Point mutations in a nanobody directed at a fungal ubiquitin-like domain-containing protein

The site on this target, a ubiquitin-like domain-containing protein from Helotiales, posed a problem of mixed chemistry. Leucines and isoleucines lay among arginines and glutamates, on a surface built from helices, a strand and connecting loops. A binder had to cover the nonpolar groups while leaving the charged ones either solvated or paired. All structures and binding outcomes described here were computed, and none was measured in an experiment.

Target sequence: MPIKLTRLLIKTHHMTSRKKISALTKAAGKYNVSVLLKVGSPPGIMLCEGVEGGRDGGKEEGGVKGWEGVVRRLRYKDIQLLEREEIPELALVRLGIREGDVLEIEEIKEFGRLLERDPGLFGWWRRGMGFVRD

Starting nanobody (VHH) sequence: QVQLQESGGGLVQAGGSLRLSCAASGSISSIFLMGWYRQAPGKEREFVAGINSRGITNYADSVKGRFTISRDNDTVYLQMNSLKPEDTAVYYCAALVFLRRSGRLLSLYWGQGTQVTVSS

Computed backbone of the complex, before any changes:
Amino acid sequence: MPIKLTRLLIKTHHMTSRKKISALTKAAGKYNVSVLLKVGSPPGIMLCEGVEGGRDGGKEEGGVKGWEGVVRRLRYKDIQLLEREEIPELALVRLGIREGDVLEIEEIKEFGRLLERDPGLFGWWRRGMGFVRD
Amino acid sequence: QVQLQESGGGLVQAGGSLRLSCAASGSISSIFLMGWYRQAPGKEREFVAGINSRGITNYADSVKGRFTISRDNDTVYLQMNSLKPEDTAVYYCAALVFLRRSGRLLSLYWGQGTQVTVSS
């Protein structure tokens, strides 16, 4: 059986609630996903990678599906799912963000600087955010 | 709070070598990533090489096989071999760090830059 790895890009108006961020951090551990958050002032950005989650049972056994469910229940303002993609490997893990862990960056430029270390991920992110036409 | 001090830049003929160093100091809890970026006149600052706390390295395609990044504690090195005129740029050390009491928040710091000039 092939294991499906998934990458998720979500944008919100902003991410300032420490209570909500704590819930996302706890969920990352529960669902064993790697998460990078752009926190503070607009925009809020969530980048998540992991196993997609349960395929056949309908139960959320972990993975990106479970984590996404938590995001949606937290009622972030202006939430938009920008991209969902099957991926061949976990780029966030390769960048140093362990499965089950969440890291935070306050500035969008710094967020981009981390992603530049993986050109495929960086290009994908820029296209998803609408920063490039091509 | 955090200071990055670069050294080792200069003028070199094409085909030559240089070694850059960058030492981090200040109120650092731990270093998540260190690396090098470069900026040529009229261009955007671009990634060159990085190394994380576990020693995992990554390189821009344009420097693979020619440049080697390494790290010893809070100092990162960039060995640059087979230099070409297109490698001419200001090279910046960068570090993503956790400051004391920052929790999961990463903060990015830059060095002041060191000029590398490769003549043909």

Residues are numbered sequentially along each chain, without an antibody numbering scheme. In the starting model, the binder's CDR3 ran along the target strand, where binder Arg104 and Leu106 formed main-chain hydrogen bonds with target Glu104. Binder Phe32 and Phe98 met target Leu103, while framework residues Tyr37, Phe47 and Trp110 lay against the helix bearing target Arg113 and Arg117. Each mutant was made from the best design so far, termed the incumbent, and compared with it. All mutations were in the binder.

Mutant 1. If N58E were made in CDR2, binding would probably be severely compromised. Asn58 had only grazed target Arg117, and the Glu58 mutant could not be placed on the target with confidence. A glutamate near an arginine might suggest a salt bridge, but a carboxylate is costly to desolvate, and target Asp118 was also nearby. Either factor may have contributed. The starting design remained the incumbent.

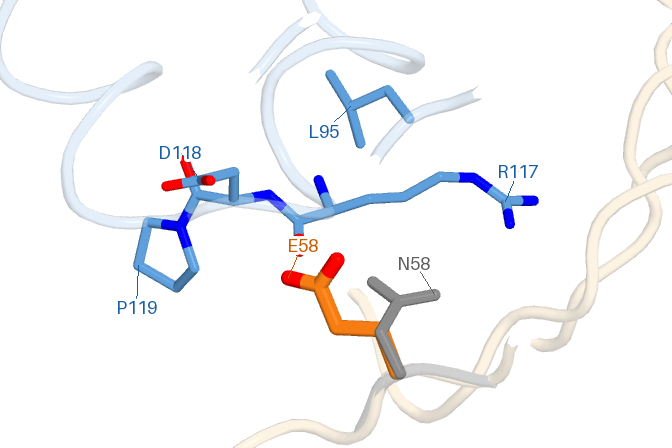
N58E overlaid on the earlier design's pose near target Leu95, Arg117, Asp118 and Pro119, with the old side chain in gray, the new one in orange and target residues in blue. Each close-up shows one of several predicted models, with close polar atoms joined by dashes; the text goes by what most predictions agree on, which may be fewer bonds.

Mutant 2. Carrying F32W in CDR1, the binder was predicted to bind far worse than the incumbent. Phe32 had rested against target Gly96 and Leu103, whereas the tryptophan mutant yielded no reliable complex. Glycine lets a ring approach the main chain closely, and the larger indole may not have fitted the same space. Phe32 was retained.

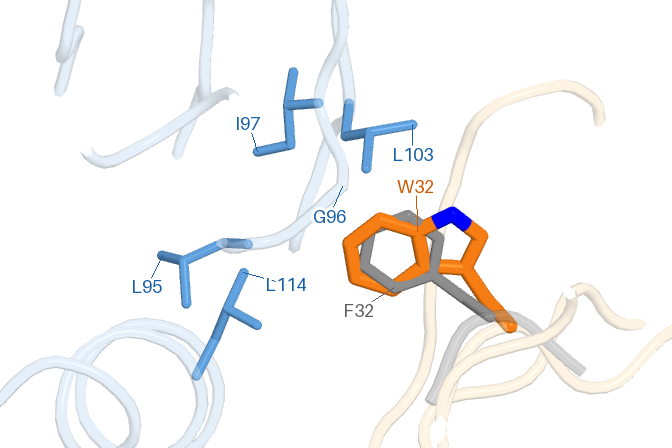
F32W beside target Leu95, Gly96, Ile97, Leu103 and Leu114.

Mutant 3. Were the binder to take on L33F in CDR1, the expected result would be a large loss of binding. Leu33 had lain against target Arg117, and with phenylalanine the binding mode became uncertain. Aromatic rings can stack with a guanidinium group, but only with enough room and a suitable angle, which this position possibly lacked. The mutation was discarded.

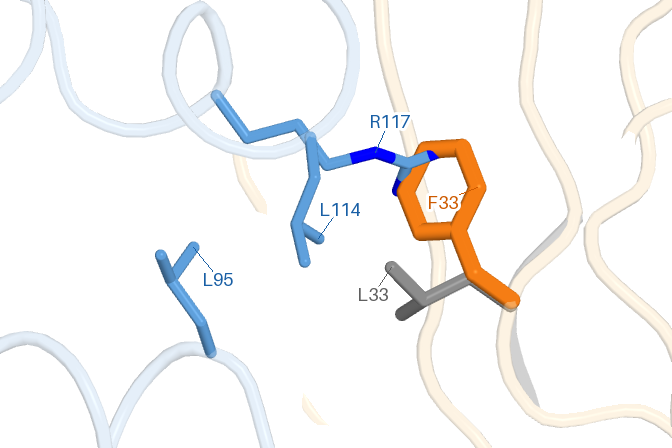
L33F overlaid on the earlier design's pose, with target Leu95, Leu114 and Arg117.

Mutant 4. If N52T were introduced into CDR2, binding would probably be much weaker. Asn52 had made glancing contact with target Arg94 and Gly96, and Thr52 made equally faint contact with Leu95, Gly96 and Arg117. Threonine is shorter, branches next to the main chain and replaces the amide with a hydroxyl. Such marginal contacts did not, however, explain a loss of this size. Asn52 stayed.

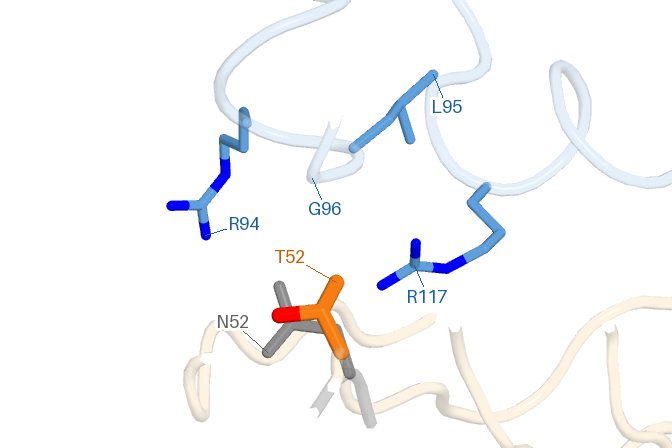
N52T among target Arg94, Leu95, Gly96 and Arg117.

Mutant 5. With I56Y in CDR2, the binder was predicted to bind about as well as the incumbent. Both the old and the new side chain merely brushed target Arg94, although binder Asn58 settled more firmly against target Arg117 in the mutant. Position 56 appeared peripheral enough to accommodate a ring without profiting from it. The mutation was not carried forward.

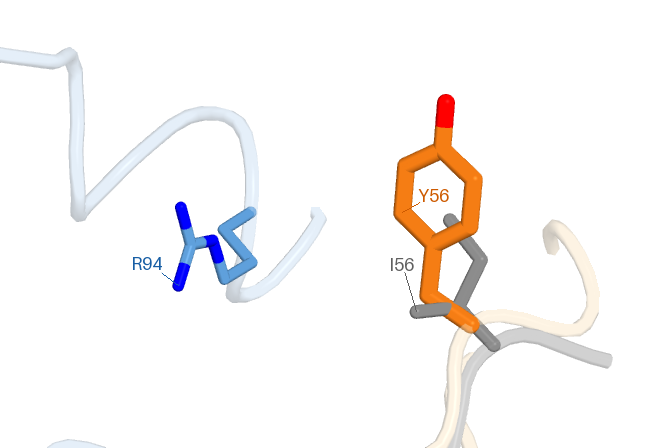
I56Y next to target Arg94.

Mutant 6. Were N52Q adopted in CDR2, the predicted result would be a steep decline in binding. The light contact of Asn52 with target Arg94 and Gly96 gave way to a complex that could not be modelled reliably. Glutamine keeps the amide but extends it by a methylene group. Together with the threonine result, this suggested that both the reach and the shape of the polar side chain mattered. The incumbent was unchanged.

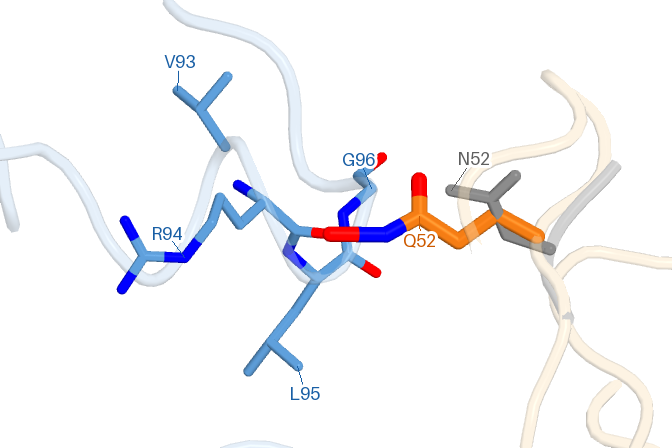
N52Q beside target Val93, Arg94, Leu95 and Gly96.

Mutant 7. If S102G were made in CDR3, binding would probably be greatly improved. Neither serine nor glycine held a persistent contact with the target. The gains appeared elsewhere: the main chain of binder Met34 formed a hydrogen bond with target Arg117, and binder Asn58 came to rest against the same arginine. Glycine can adopt backbone angles that are unfavorable for other residues, so it may have relieved strain in the loop and let the nanobody seat better, although the contacts alone could not establish this. The mutant became the incumbent, and later mutants carried Gly102.

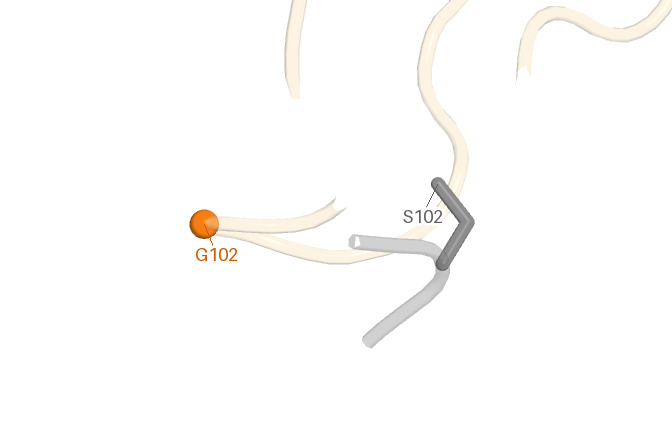
S102G with the old binder overlaid on the new pose, where no target residue is close enough to be drawn.

Mutant 8. Carrying L105Y in CDR3, the binder was expected to bind much less well than the incumbent. Leu105 had lain across target Glu104, Ile105 and Glu106, and no dependable pose was found with tyrosine. The residue sat between binder Arg104 and Leu106, which paired with the target's main chain, so a long, rigid ring might have disturbed that pairing. Leu105 was kept.

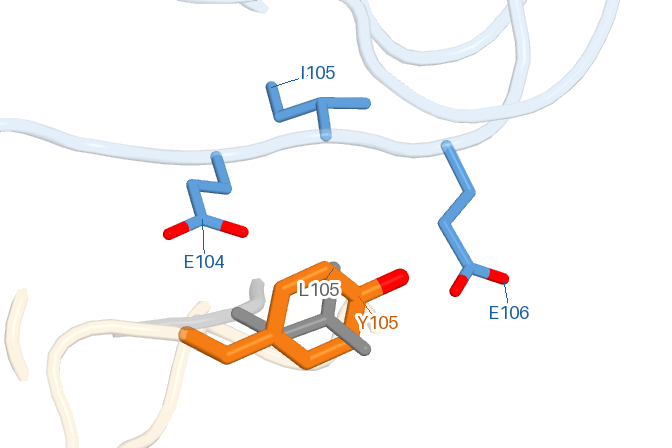
L105Y against target Glu104, Ile105 and Glu106.

Mutant 9. Were the binder to take on L96V in CDR3, a major loss of binding would be expected. Leu96 had made a nonpolar contact with target Leu114, and the valine mutant had no well-defined placement. Valine is also hydrophobic, but it is shorter and branches at the beta carbon, and it plausibly could not present the same surface to the helix. The mutation was dropped.

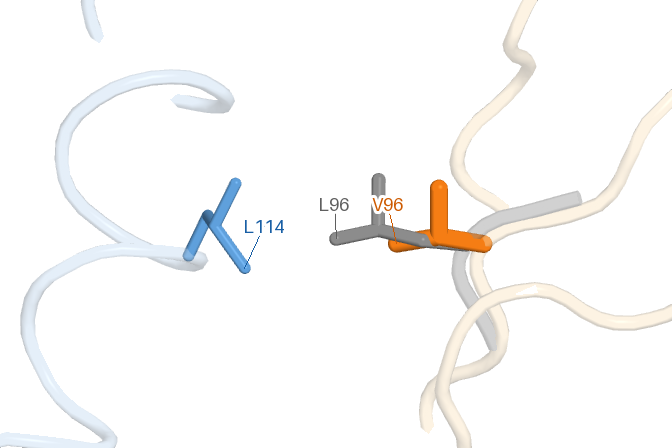
L96V overlaid on the earlier design's pose, with target Leu114.

Mutant 10. If L33N were made in CDR1, binding would probably be improved. In the incumbent, Leu33 had touched target Leu114 and Arg117. Asn33 kept the contact with Arg117 and added a hydrogen bond to it, while neighboring binder Phe32 gained contact with Leu114. Asparagine resembles leucine in outline but offers an oxygen that can accept a hydrogen bond from arginine. Given the earlier phenylalanine result, the position seemed to favor a compact polar group over added nonpolar bulk. This mutant became the incumbent, so later mutants carried both Asn33 and Gly102.

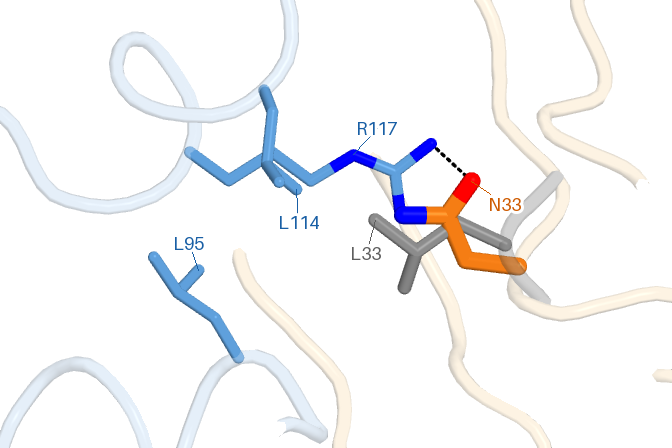
L33N near target Leu95, Leu114 and Arg117.

Mutant 11. Bearing F32L in CDR1, the binder was predicted to bind far worse than the incumbent. Phe32 by now contacted target Gly96, Ile97, Leu103 and Leu114, bridging loop, strand and helix. With leucine, the model gave no trustworthy complex. Since the larger tryptophan had also fared badly, the likely requirement was the particular size and flat shape of a phenyl ring. Phe32 stayed in place.

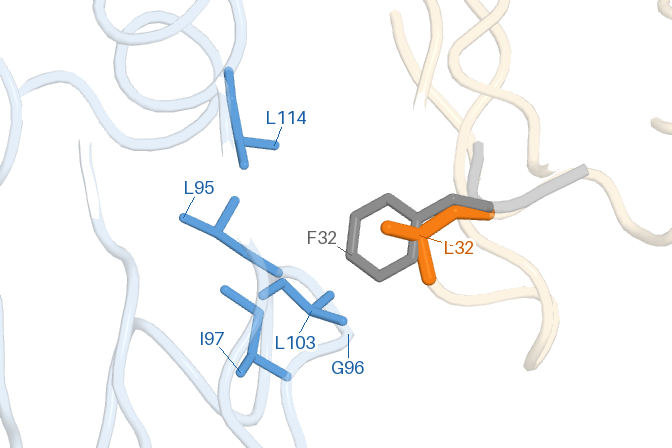
F32L overlaid on the earlier design's pose, with target Leu95, Gly96, Ile97, Leu103 and Leu114.

Mutant 12. Were F32Y introduced into CDR1, the computed result would be a large loss of binding. Tyr32 formed hydrogen bonds to the main chain of target Gly96 and Ile97 and still touched Gly96 and Leu103. However, it gave up the packing that phenylalanine had with Ile97 and Leu114, and binder Ile56 lost its contact with target Arg94. The hydroxyl may have moved the ring out of its best position, so that the new hydrogen bonds did not repay the lost nonpolar contact. The mutation was not kept.

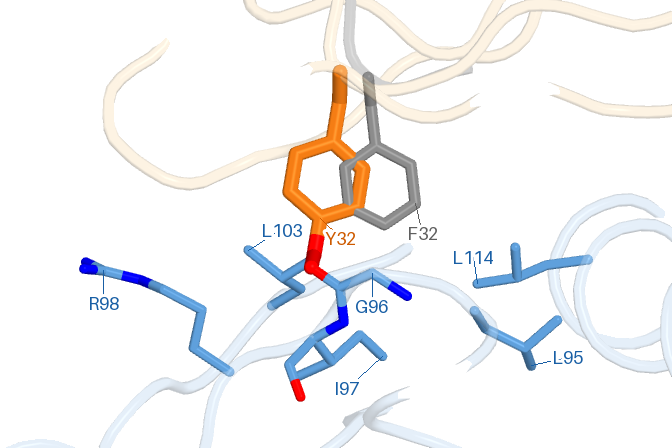
F32Y among target Leu95, Gly96, Ile97, Arg98, Leu103 and Leu114.

Mutant 13. If L96I were made in CDR3, binding would probably be badly compromised. Whereas Leu96 had met target Leu114, Ile96 had no lasting target contact, and the binder shifted its pose. The hydrogen bonds from the binder Met34 main chain to target Arg117, and from binder Arg54 to the main chain of target Val93, were lost. Isoleucine matches leucine in volume but shares valine's beta branch, which pointed to shape as the constraint. The incumbent stood.

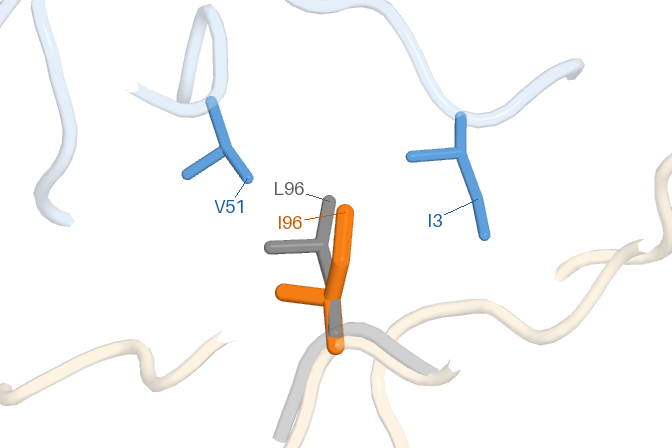
L96I with the old binder overlaid on the new pose, showing target Ile3 and Val51.

Mutant 14. Carrying F98W in CDR3, the binder was predicted to bind much more weakly than the incumbent. Phe98 had lain against target Leu103, and the tryptophan mutant could not be positioned with any certainty. Binder Phe32 and Leu106 also converged on that leucine, perhaps leaving too little room for a fused ring. Phe98 was retained.

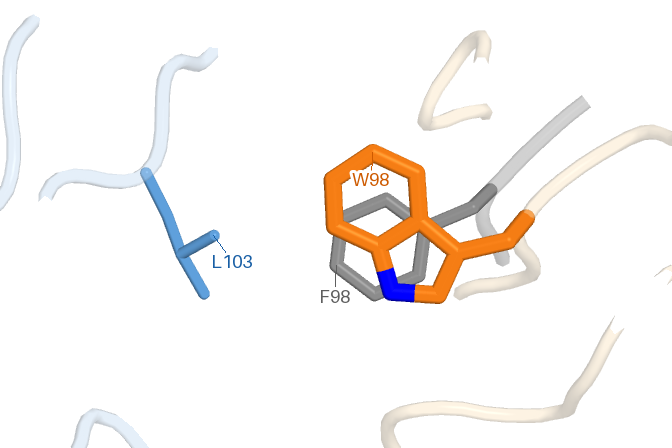
F98W overlaid on the earlier design's pose, with target Leu103.

Mutant 15. Were the binder to take on L96V in CDR3, this time alongside Asn33, the predicted result would be a large loss of binding. Leu96 still contacted target Leu114 in the incumbent, and valine again left the complex poorly defined. The added hydrogen bond at position 33 evidently did not compensate for the shorter, beta-branched side chain. Leu96 remained.

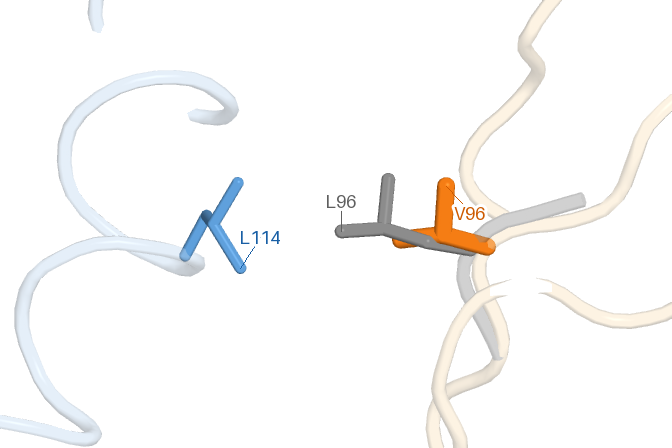
L96V overlaid on the earlier design's pose, beside target Leu114.

Mutant 16. If N52S were made in CDR2, binding would probably be sharply reduced. In this incumbent, Asn52 formed a hydrogen bond to the main chain of target Arg94. Ser52 lost that bond and only skimmed Leu95 and Gly96. Binder Arg54 also came up against target Arg98, a residue of like charge. Serine was probably too short to replace the amide, consistent with the preference for asparagine over both threonine and glutamine. The mutation was discarded.

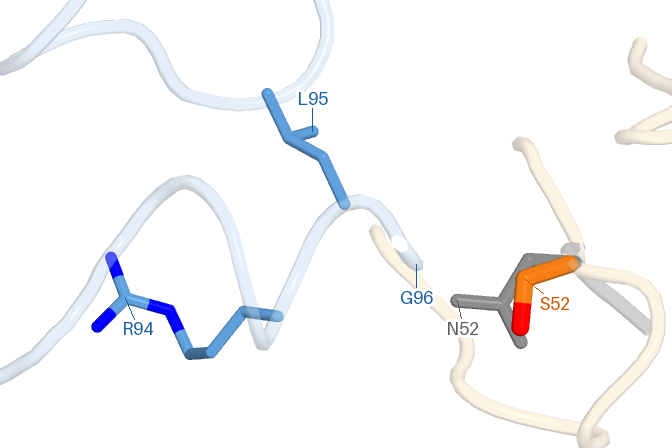
N52S near target Arg94, Leu95 and Gly96.

The best design overall was mutant 10, which combined S102G and L33N. It was predicted to bind far better than the starting nanobody, and its interface was modelled with confidence.

Final sequence: QVQLQESGGGLVQAGGSLRLSCAASGSISSIFNMGWYRQAPGKEREFVAGINSRGITNYADSVKGRFTISRDNDTVYLQMNSLKPEDTAVYYCAALVFLRRGGRLLSLYWGQGTQVTVSS

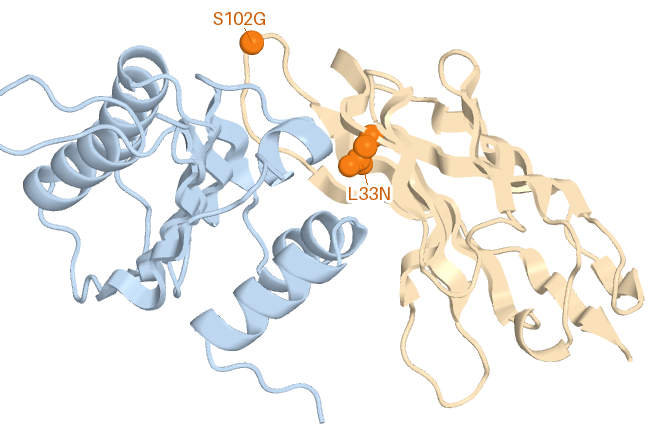
The whole final complex, with the target in pale blue, the binder in pale orange and the changes from the start, L33N and S102G, as orange spheres.

For this target, the predictions favored a closely fitted nonpolar core. Binder Phe32 spanned target Gly96, Ile97, Leu103 and Leu114, binder Phe98 met Leu103, and binder Leu96 met Leu114. Binder Leu105 lay along the target strand, between the residues that formed main-chain hydrogen bonds with target Glu104. Around this core, the models favored compact neutral amides: Asn33 bonded to target Arg117, Asn52 bonded to the main chain of target Arg94, and Asn58 rested against Arg117. Glycine was preferred to serine at position 102, away from the target, and position 56 tolerated either isoleucine or tyrosine. Framework residues Tyr37, Phe47 and Trp110 covered the helix bearing target Arg113 and Arg117, but were not varied.

The predictions disfavored larger aromatic side chains at binder positions 32, 33, 98 and 105, leucine at 32, beta-branched residues at 96 and glutamate at 58, as well as serine, threonine or glutamine at 52. Overall, they favored preserving the exact shape of the nonpolar contacts and adding hydrogen bonds only where that packing was maintained.